The target was a DUF1311 domain-containing protein from Alcaligenaceae.

Target sequence: MKNFYVLLVLPALLSPKLSHAQMYSGEYQQCNQAISTIDIIECVGKLTKKWDTRLNQAYKDLMERSNDAQKASLKTSQRLWIQYRDANCGFYADADGTISRIQASECLRHMTMQRSCEMEAANRGEGGPEPGCE

Starting minibinder sequence: MKKLTLSELLEEAAKIAKKQEGQDEIAIDLILPSQFVGPDDDDDDDYYYLISDKQKKESERLIKKAIKELKKAGYEEEAKEVEKLYNQYKKSKQ

The two are predicted to dock like this:
């Protein structure tokens, strides 16, 4: 008795988690309803301040639990990250036009969010990921 | 006495410029650098963010440029307000 059931291979929904990996997705969408370029940039900047606060707290927590060699590495990596962020986002800021300035502001938000989540993950012990880093 | 950070200086100057019709370009040129320089310039070893000398010099250049552009546009009172904030910032560093 031969019963061959053809397995229906459901096409994988290629729906990667792009909403947090890309600029202009996720919480940025709160800002794209603003009327003017300056209002969009201000809205995005407020989100960046939220992430900046989280990054600073995660940095402090990680420094507090680190030995001297780890502290030196963390200071170095964070200073290099700031230089990289400035150059990476500064590329957009140096261009003419309103869209490039929105891009520069969103670049800062996106990079600061990613760095915060990285540092919170390095700090993670018994807790799960914090909101917005899932 | 409240100390004025570089980020606060740039944000407040941007608000002054934003209130003036047709000056959104000046406001953008001030608010965007405020987002690069970060919220605090204290010299705390536990703080991850230190403003570079290059960022300081560029931010001060942009403030001075904004004062000149507001004057050229006929917004003398606003230029004086921004200059007052800049002088307050400079004094708080000493």
């Amino acid at each position: 008795m031969k019963n061959f059931y053809v397995l229906l291979v459901l096409p994988a929904l290629l729906s990667p988690k792009l909403s947090h990996a890309q600029m202009y997705s996720g919480e940025y969408q709160q800002c794209n309803q603003a009327i003017s370029t300056i209002d969009i940039i201000e809205c995005v900047g407020k989100l960046t301040k939220k992430w900046d606060t989280r990054l600073n707290q995660a940095y402090k927590d990680l420094m507090e639990r680190s030995n001297d060699a780890q502290k030196a590495s963390l200071k170095t990596s964070q200073r290099l990250w700031i230089q990289y962020r400035d150059a990476n986002c500064g590329f957009y800021a140096d261009a003419d036009g309103t869209i490039s300035r929105i891009q520069a502001s969103e670049c800062l938000r996106h990079m600061t969010m990613q760095r915060s989540c990285e540092m919170e993950a390095a700090n993670r012990g018994e807790g799960g990921p914090e909101p917005g880093c899932e | 006495m409240k100390k004025l950070t570089l980020s606060e200086l740039l944000e407040e100057a941007a608000k002054i410029a934003k209130k003036q019709e047709g000056q959104d370009e000046i406001a953008i040129d001030l608010i965007l650098p405020s987002q690069f320089v970060g919220p605090d310039d204290d010299d705390d070893d536990d703080y991850y963010y230190l403003i570079s000398d290059k960022q300081k010099k560029e931010s001060e250049r942009l403030i001075k440029k904004a004062i000149k552009e507001l004057k050229k546009a006929g917004y003398e009172e606003e230029a004086k307000e921004v200059e007052k904030l800049y002088n307050q910032y400079k004094k708080s560093k000493q």

All structures were modelled, and every statement about binding is a prediction drawn from those models rather than a measurement.

The first design combined the binder mutations p.Glu11Leu, p.Glu25Arg and p.Phe36Val, and it scored far below the starting sequence, which remained the reference. Glu11 in helix 1 and Glu25 in helix 2 had formed salt bridges with target Lys49 and Arg101, respectively, and both were lost. Phe36, also in helix 2, had rested against target Asp86, Cys89, Gly90, Ala93 and Leu108, with a backbone hydrogen bond to Arg85. The smaller valine reached only Arg85 and Leu108. Any of these losses could have contributed.

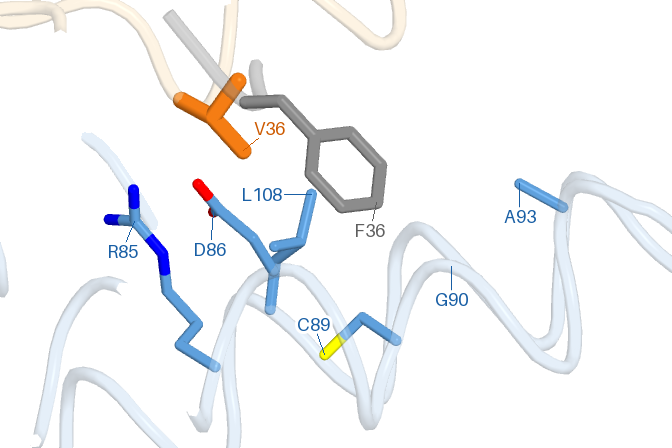
The p.Phe36Val site is shown with the old side chain in gray, the new one in orange, and target residues including Arg85, Cys89 and Leu108 in blue. Each close-up shows one of several predicted models, with close polar atoms joined by dashes; the description keeps to bonds found in a majority of the models.

The loop mutation p.Asp45Phe left predicted affinity essentially unchanged and was not kept. Asp45 had only grazed target Tyr59 and Lys75. The phenylalanine lay against target Lys60 instead, a peripheral contact that apparently added little.

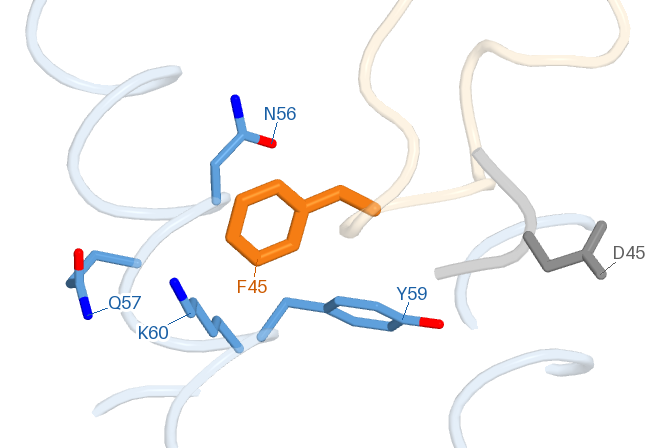
The p.Asp45Phe site is shown near target Tyr59 and Lys60, with the old binder laid onto the new pose.

With p.Ile28Leu, p.Phe36Tyr and p.Tyr49Phe together, the modelled interaction got weaker. In helix 2, Leu28 retained target Ile38 and Arg101 but lost Thr37 and Ile41, while Tyr36 kept only Asp86 and Leu108. In the loop, Phe49 gave up the tyrosine's contact with target Ile82 and its hydrogen bond to Arg85. Chemically conservative mutations had loosened the fit, though their separate effects were unknown.

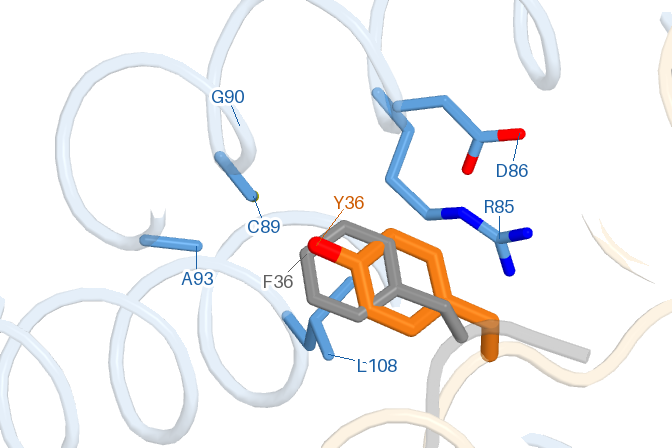
The p.Phe36Tyr site is shown with target Asp86, Cys89, Gly90 and Leu108.

A design carrying p.Leu32Gln, p.Gln35Tyr and p.Asp45Leu scored far below the reference. Leu32 in helix 2 had nestled among target Ala93, Arg101, Ala104 and Ser105; glutamine traded that packing for hydrogen bonds and a contact with Ile41. Tyr35 still touched target Gly45 but lost the hydrogen bonds from Gln35 to Ser105 and the Ile41 backbone. Leu45 found no lasting partner, and binder Phe36 lost part of its seat. The arrangement of polar and nonpolar groups along helix 2 probably mattered.

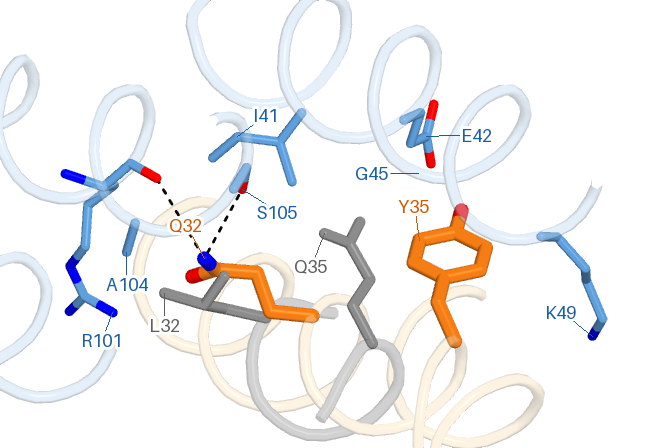
The p.Gln35Tyr and p.Leu32Gln sites are shown with target Ile41, Gly45, Arg101 and Ser105.

Predicted affinity decreased sharply with p.Asp24Ser, p.Phe36Leu and p.Pro39Leu. Asp24 in helix 2 had scarcely reached target Ile38, and in the loop Leu39 touched target Asp52 just as proline had. The conspicuous difference was at binder position 36, where leucine held only target Leu108. Loss of the broad aromatic face was a plausible cause, although this design did not isolate it.

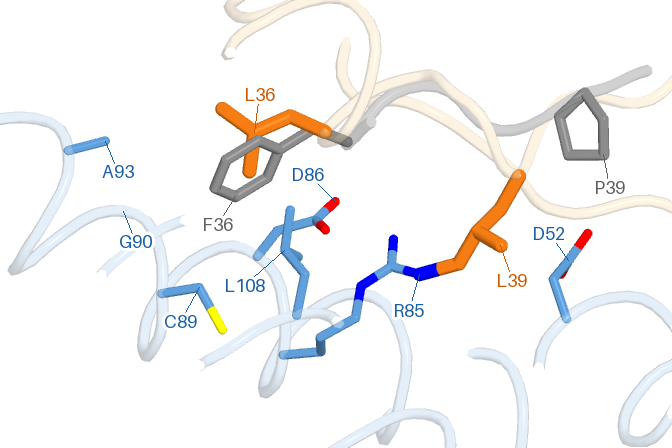
The p.Phe36Leu and p.Pro39Leu sites are shown with target Asp52, Arg85 and Leu108.

The single mutation p.Ala27Ser made the modelled interaction much weaker. Ala27 in helix 2 had sat against target Ile38, whereas serine made no stable contact. The binder shifted, and its Leu32 and Phe36 both lost target Ala93. A hydroxyl group seemed poorly suited to this close nonpolar contact.

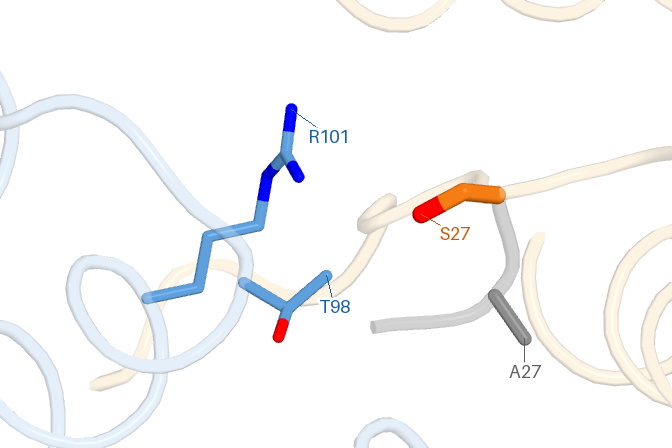
The p.Ala27Ser site is shown with target Thr98 and Arg101, with the old binder laid onto the new pose.

At the neighbouring position, p.Ile28Ala scored below the reference. Isoleucine had spanned target Thr37, Ile38, Ile41 and Arg101, but alanine only brushed Ile38 and Arg101. The hydrogen bond from binder Gln55 to target Asp86 also disappeared. This site appeared to need more hydrophobic bulk than a methyl group supplied.

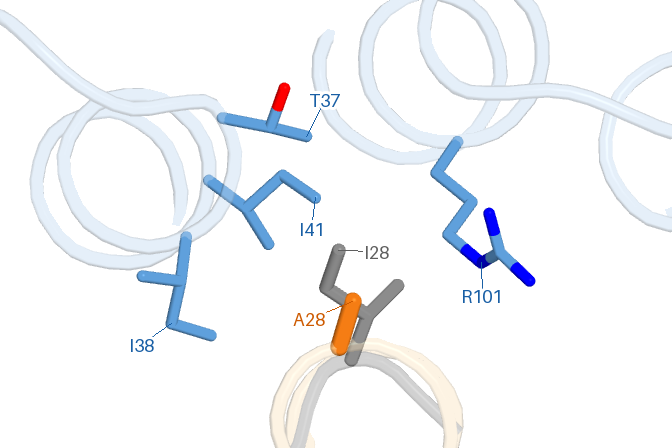
The p.Ile28Ala site is shown with target Thr37, Ile38, Ile41 and Arg101.

On its own, p.Phe36Ile decreased predicted affinity. Isoleucine preserved the backbone hydrogen bond to target Arg85 and the contact with Leu108, but left Asp86, Cys89, Gly90 and Ala93 uncovered. Hydrophobicity alone was evidently insufficient. Small residues such as glycine and alanine leave a shallow surface on a helix, which a flat ring probably covered better than a branched chain.

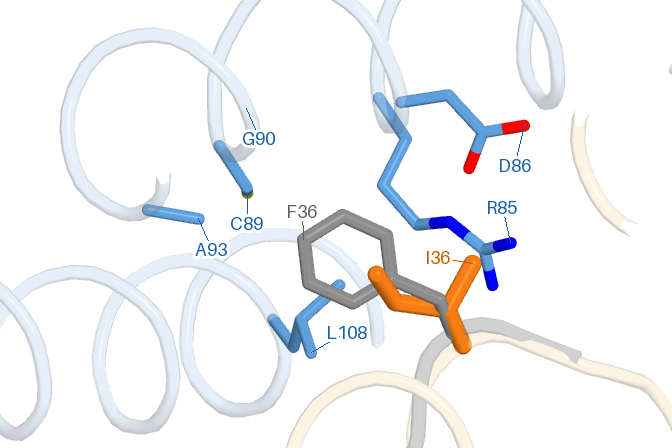
The p.Phe36Ile site is shown with target Cys89, Gly90, Ala93 and Leu108.

The p.Glu25Leu design scored about level with the reference and was set aside. Leucine could not reproduce the salt bridge to target Arg101 and made only glancing contact with it and Thr98. That bridge therefore seemed dispensable, perhaps because binder Asp29 also paired with Arg101.

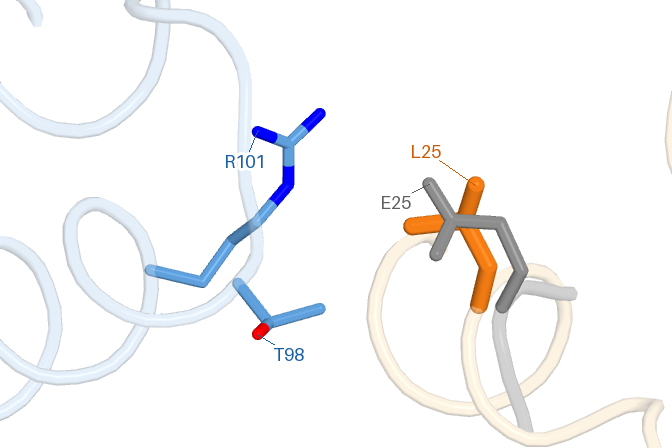
The p.Glu25Leu site is shown with target Thr98 and Arg101.

With p.Ile31Met, the modelled interaction got stronger, and this design became the reference. Ile31 in helix 2 had contacted target Ile38 and Glu42. Methionine kept both and also reached Ile41, suggesting that its longer, flexible chain filled the hydrophobic patch more completely. Elsewhere, binder Tyr47 gained a hydrogen bond to target Asp52, while binder Glu11 came close to the like-charged target Glu42.

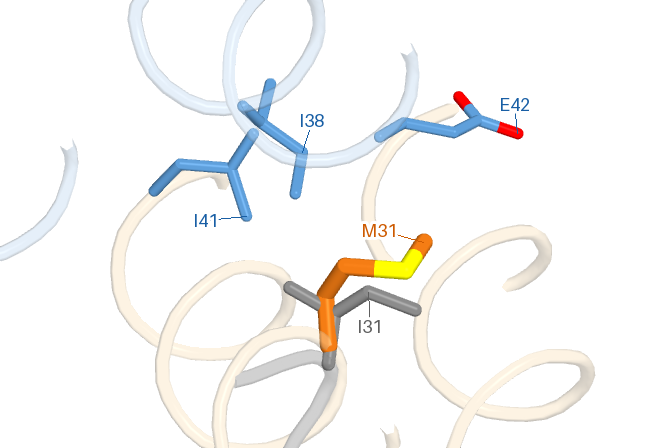
The p.Ile31Met site is shown with target Ile38, Ile41 and Glu42.

Adding p.Asp24Glu, p.Met31Lys and p.Phe36Tyr gave a design that scored far below the new reference. The complex could not be modelled reliably, so no new contacts could be assigned. Asp24 had been marginal, whereas Met31 and Phe36 had both packed closely against the target. A charged lysine beside target Ile38 and Ile41 might have been costly, but that remained conjecture.

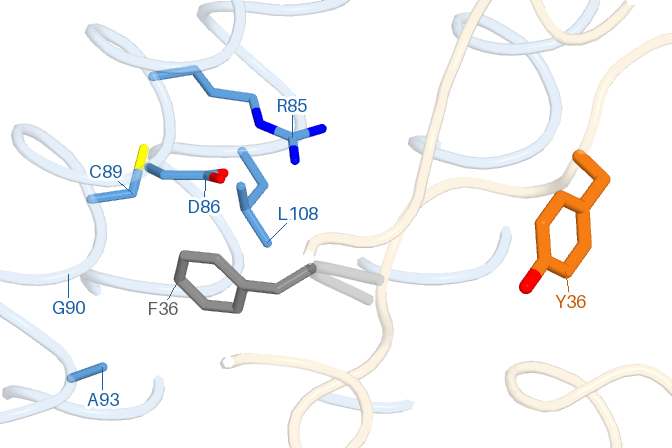
The p.Phe36Tyr variant is laid onto the earlier design's pose, beside target Arg85, Cys89 and Leu108.

Taken alone, p.Tyr49Phe made no appreciable difference to predicted affinity and was not adopted. Without the hydroxyl, the residue lost its hydrogen bond to target Arg85 and moved from Ile82 to Arg79. Binder Tyr47 took over contacts with target Tyr59 and Gln78 from binder Tyr48, so the loop may have compensated by rearranging.

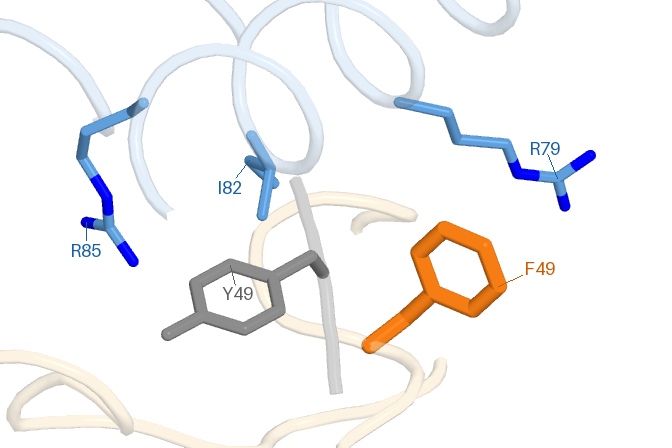
The p.Tyr49Phe site is shown with target Arg79, Ile82 and Arg85.

A large decrease in predicted affinity followed p.Gln35Ser. Serine touched target Gly45 and Thr48 but made neither of the glutamine's hydrogen bonds, to Ser105 and the Ile41 backbone. Binder Ala27 and Ile28 also lost contacts, and a new salt bridge from binder Asp46 to target Lys60 did not make up the deficit. Glutamine seemed to offer both the reach and the polar groups needed to anchor helix 2.

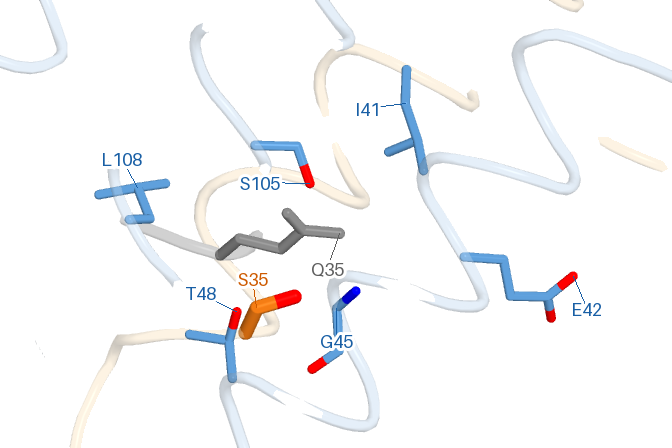
The p.Gln35Ser site is shown with target Ile41, Gly45, Thr48 and Ser105.

The loop mutations p.Pro39Phe, p.Asp45Glu and p.Tyr49Phe together scored above the reference, and all were carried forward alongside Met31. Pro39 and Asp45 had made no persistent contacts in that reference. Now Phe39 lay across target Thr48, Lys49 and Asp52, and Glu45 formed backbone hydrogen bonds with target Lys75 and Arg79. Phe49 rested on target Ile82 and Arg85 without the former hydrogen bond, and binder Asp46 gained a salt bridge to Lys75. The loop appeared better seated, though no single mutation could be credited.

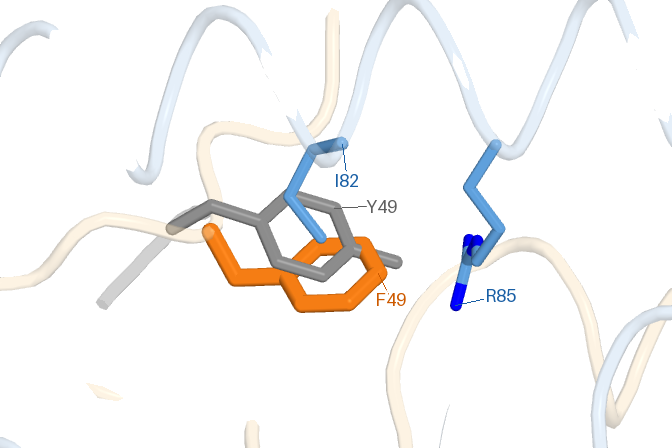
The p.Tyr49Phe site is shown with target Ile82 and Arg85.

The modelled interaction was about as strong after p.Glu76Thr, and the reference was retained. This position in helix 4 did not engage the target with either side chain, consistent with the lack of effect.

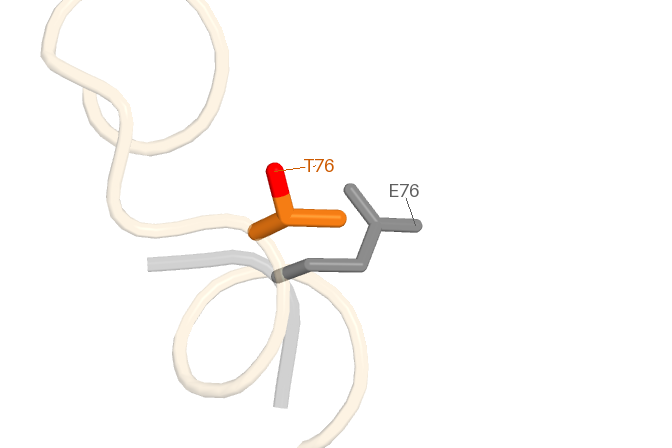
The p.Glu76Thr site is shown, with no target residue close enough to be drawn.

In helix 1, p.Ser7Glu scored far below the reference. Serine had had no regular partner, and glutamate formed a salt bridge with target Lys49. Meanwhile, binder Phe39 lost its contact with that lysine, and binder Asp24 lost target Ile38. The new pairing may have disturbed existing packing, but the contacts did not fully explain so large a fall.

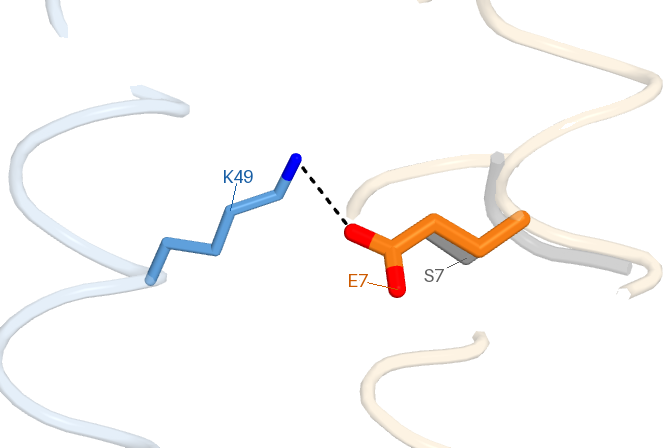
The p.Ser7Glu site is shown with target Lys49.

Combining p.Phe36Tyr, p.Glu45Gln and p.Tyr48Phe decreased predicted affinity. Tyr36 kept much of the phenylalanine's packing and added hydrogen bonds to the backbone of target Cys89 and Gly90. In the loop, however, Gln45 lost the backbone bonds to target Lys75 and Arg79. Tyr48 had lain among target Leu55, Tyr59, Gln78 and Ile82 and hydrogen-bonded to Asn56, and phenylalanine held none of these. Loosening of the loop was a likely, though unproven, explanation.

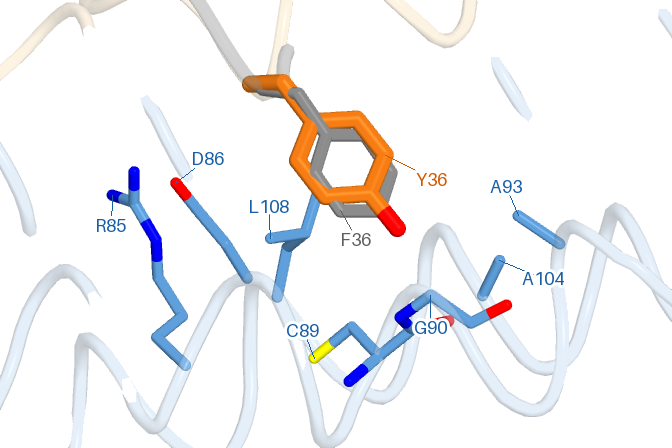
The p.Phe36Tyr site is shown with target Arg85, Asp86, Cys89 and Gly90.

The modelled interaction got far weaker with p.Lys15Tyr, p.Lys18Tyr and p.Phe36Arg. In helix 1, Lys15 had been peripheral, but Lys18 had formed salt bridges with target Asp39 and Glu42. Tyr18 stayed against target Ile38 and offered a hydrogen bond to Ser36 in their place. Arg36 lost target Cys89, Gly90 and Ala93. Charge pairing and aromatic packing were removed together, so their costs could not be separated.

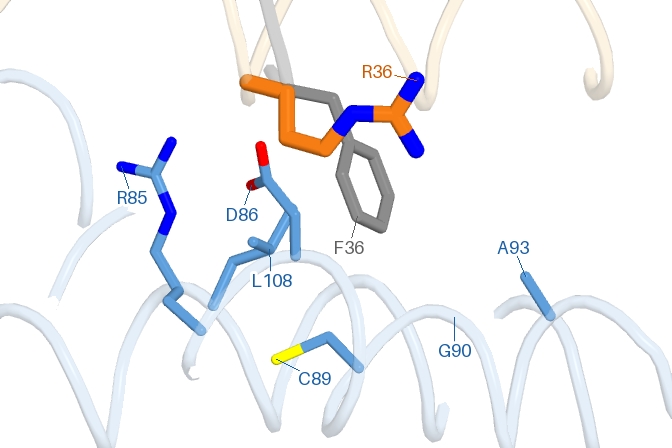
The p.Phe36Arg site is shown with target Asp86, Cys89, Ala93 and Leu108.

A design with p.Phe39Pro, p.Asp40Gly and p.Leu50Pro, all in the loop, roughly matched the reference in predicted affinity and did not replace it. Pro39 kept only target Asp52, Gly40 lost a faint contact with target Asn56, and Pro50 skimmed target Ile82 where leucine had leaned on Arg79. Binder Tyr48 gained a hydrogen bond to Asp52. Phe39 thus appeared not to be essential, at least in this combination.

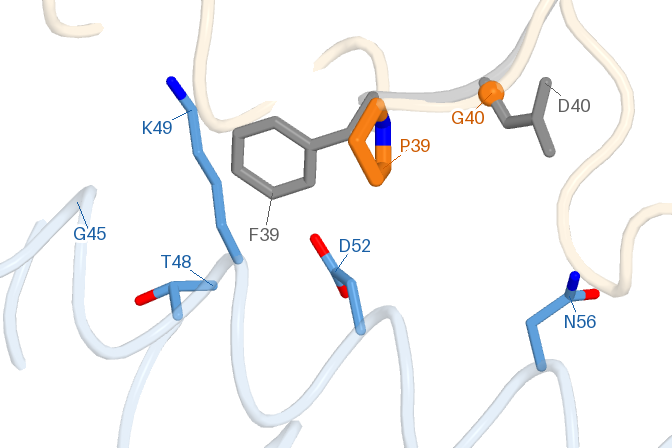
The p.Phe39Pro and p.Asp40Gly sites are shown with target Thr48, Lys49, Asp52 and Asn56.

The best design overall carried p.Ile31Met, p.Pro39Phe, p.Asp45Glu and p.Tyr49Phe. It scored above the starting sequence, and its interface was modelled with confidence.

Final sequence: MKKLTLSELLEEAAKIAKKQEGQDEIAIDLMLPSQFVGFDDDDDEDYYFLISDKQKKESERLIKKAIKELKKAGYEEEAKEVEKLYNQYKKSKQ

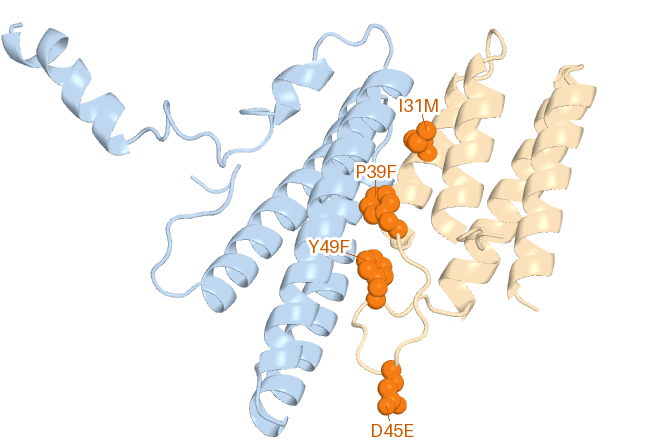
The final complex is shown with the target in pale blue, the binder in pale orange, and the side chains that differ from the start as orange spheres.

For this target, the predictions favored a closely fitted binder helix 2: small, nonpolar Ala27 against target Ile38, bulkier Ile28 and flexible Met31 over Ile38 and Ile41, Gln35 bonding to Ser105 and the Ile41 backbone, and Phe36 covering the surface around Cys89, Gly90 and Leu108. Evidence from combined mutations also supported keeping Leu32 near target Ala93 and Ala104, Lys18 beside target Asp39 and Glu42, and Tyr48 against target Tyr59 and Ile82. The loop was otherwise more tolerant and did best with Phe39, Glu45 and Phe49 together. The predictions argued against adding polarity at binder position 27, shrinking positions 28 or 35, giving up the ring at 36, or placing glutamate at 7, where a new salt bridge came with a much weaker modelled interaction.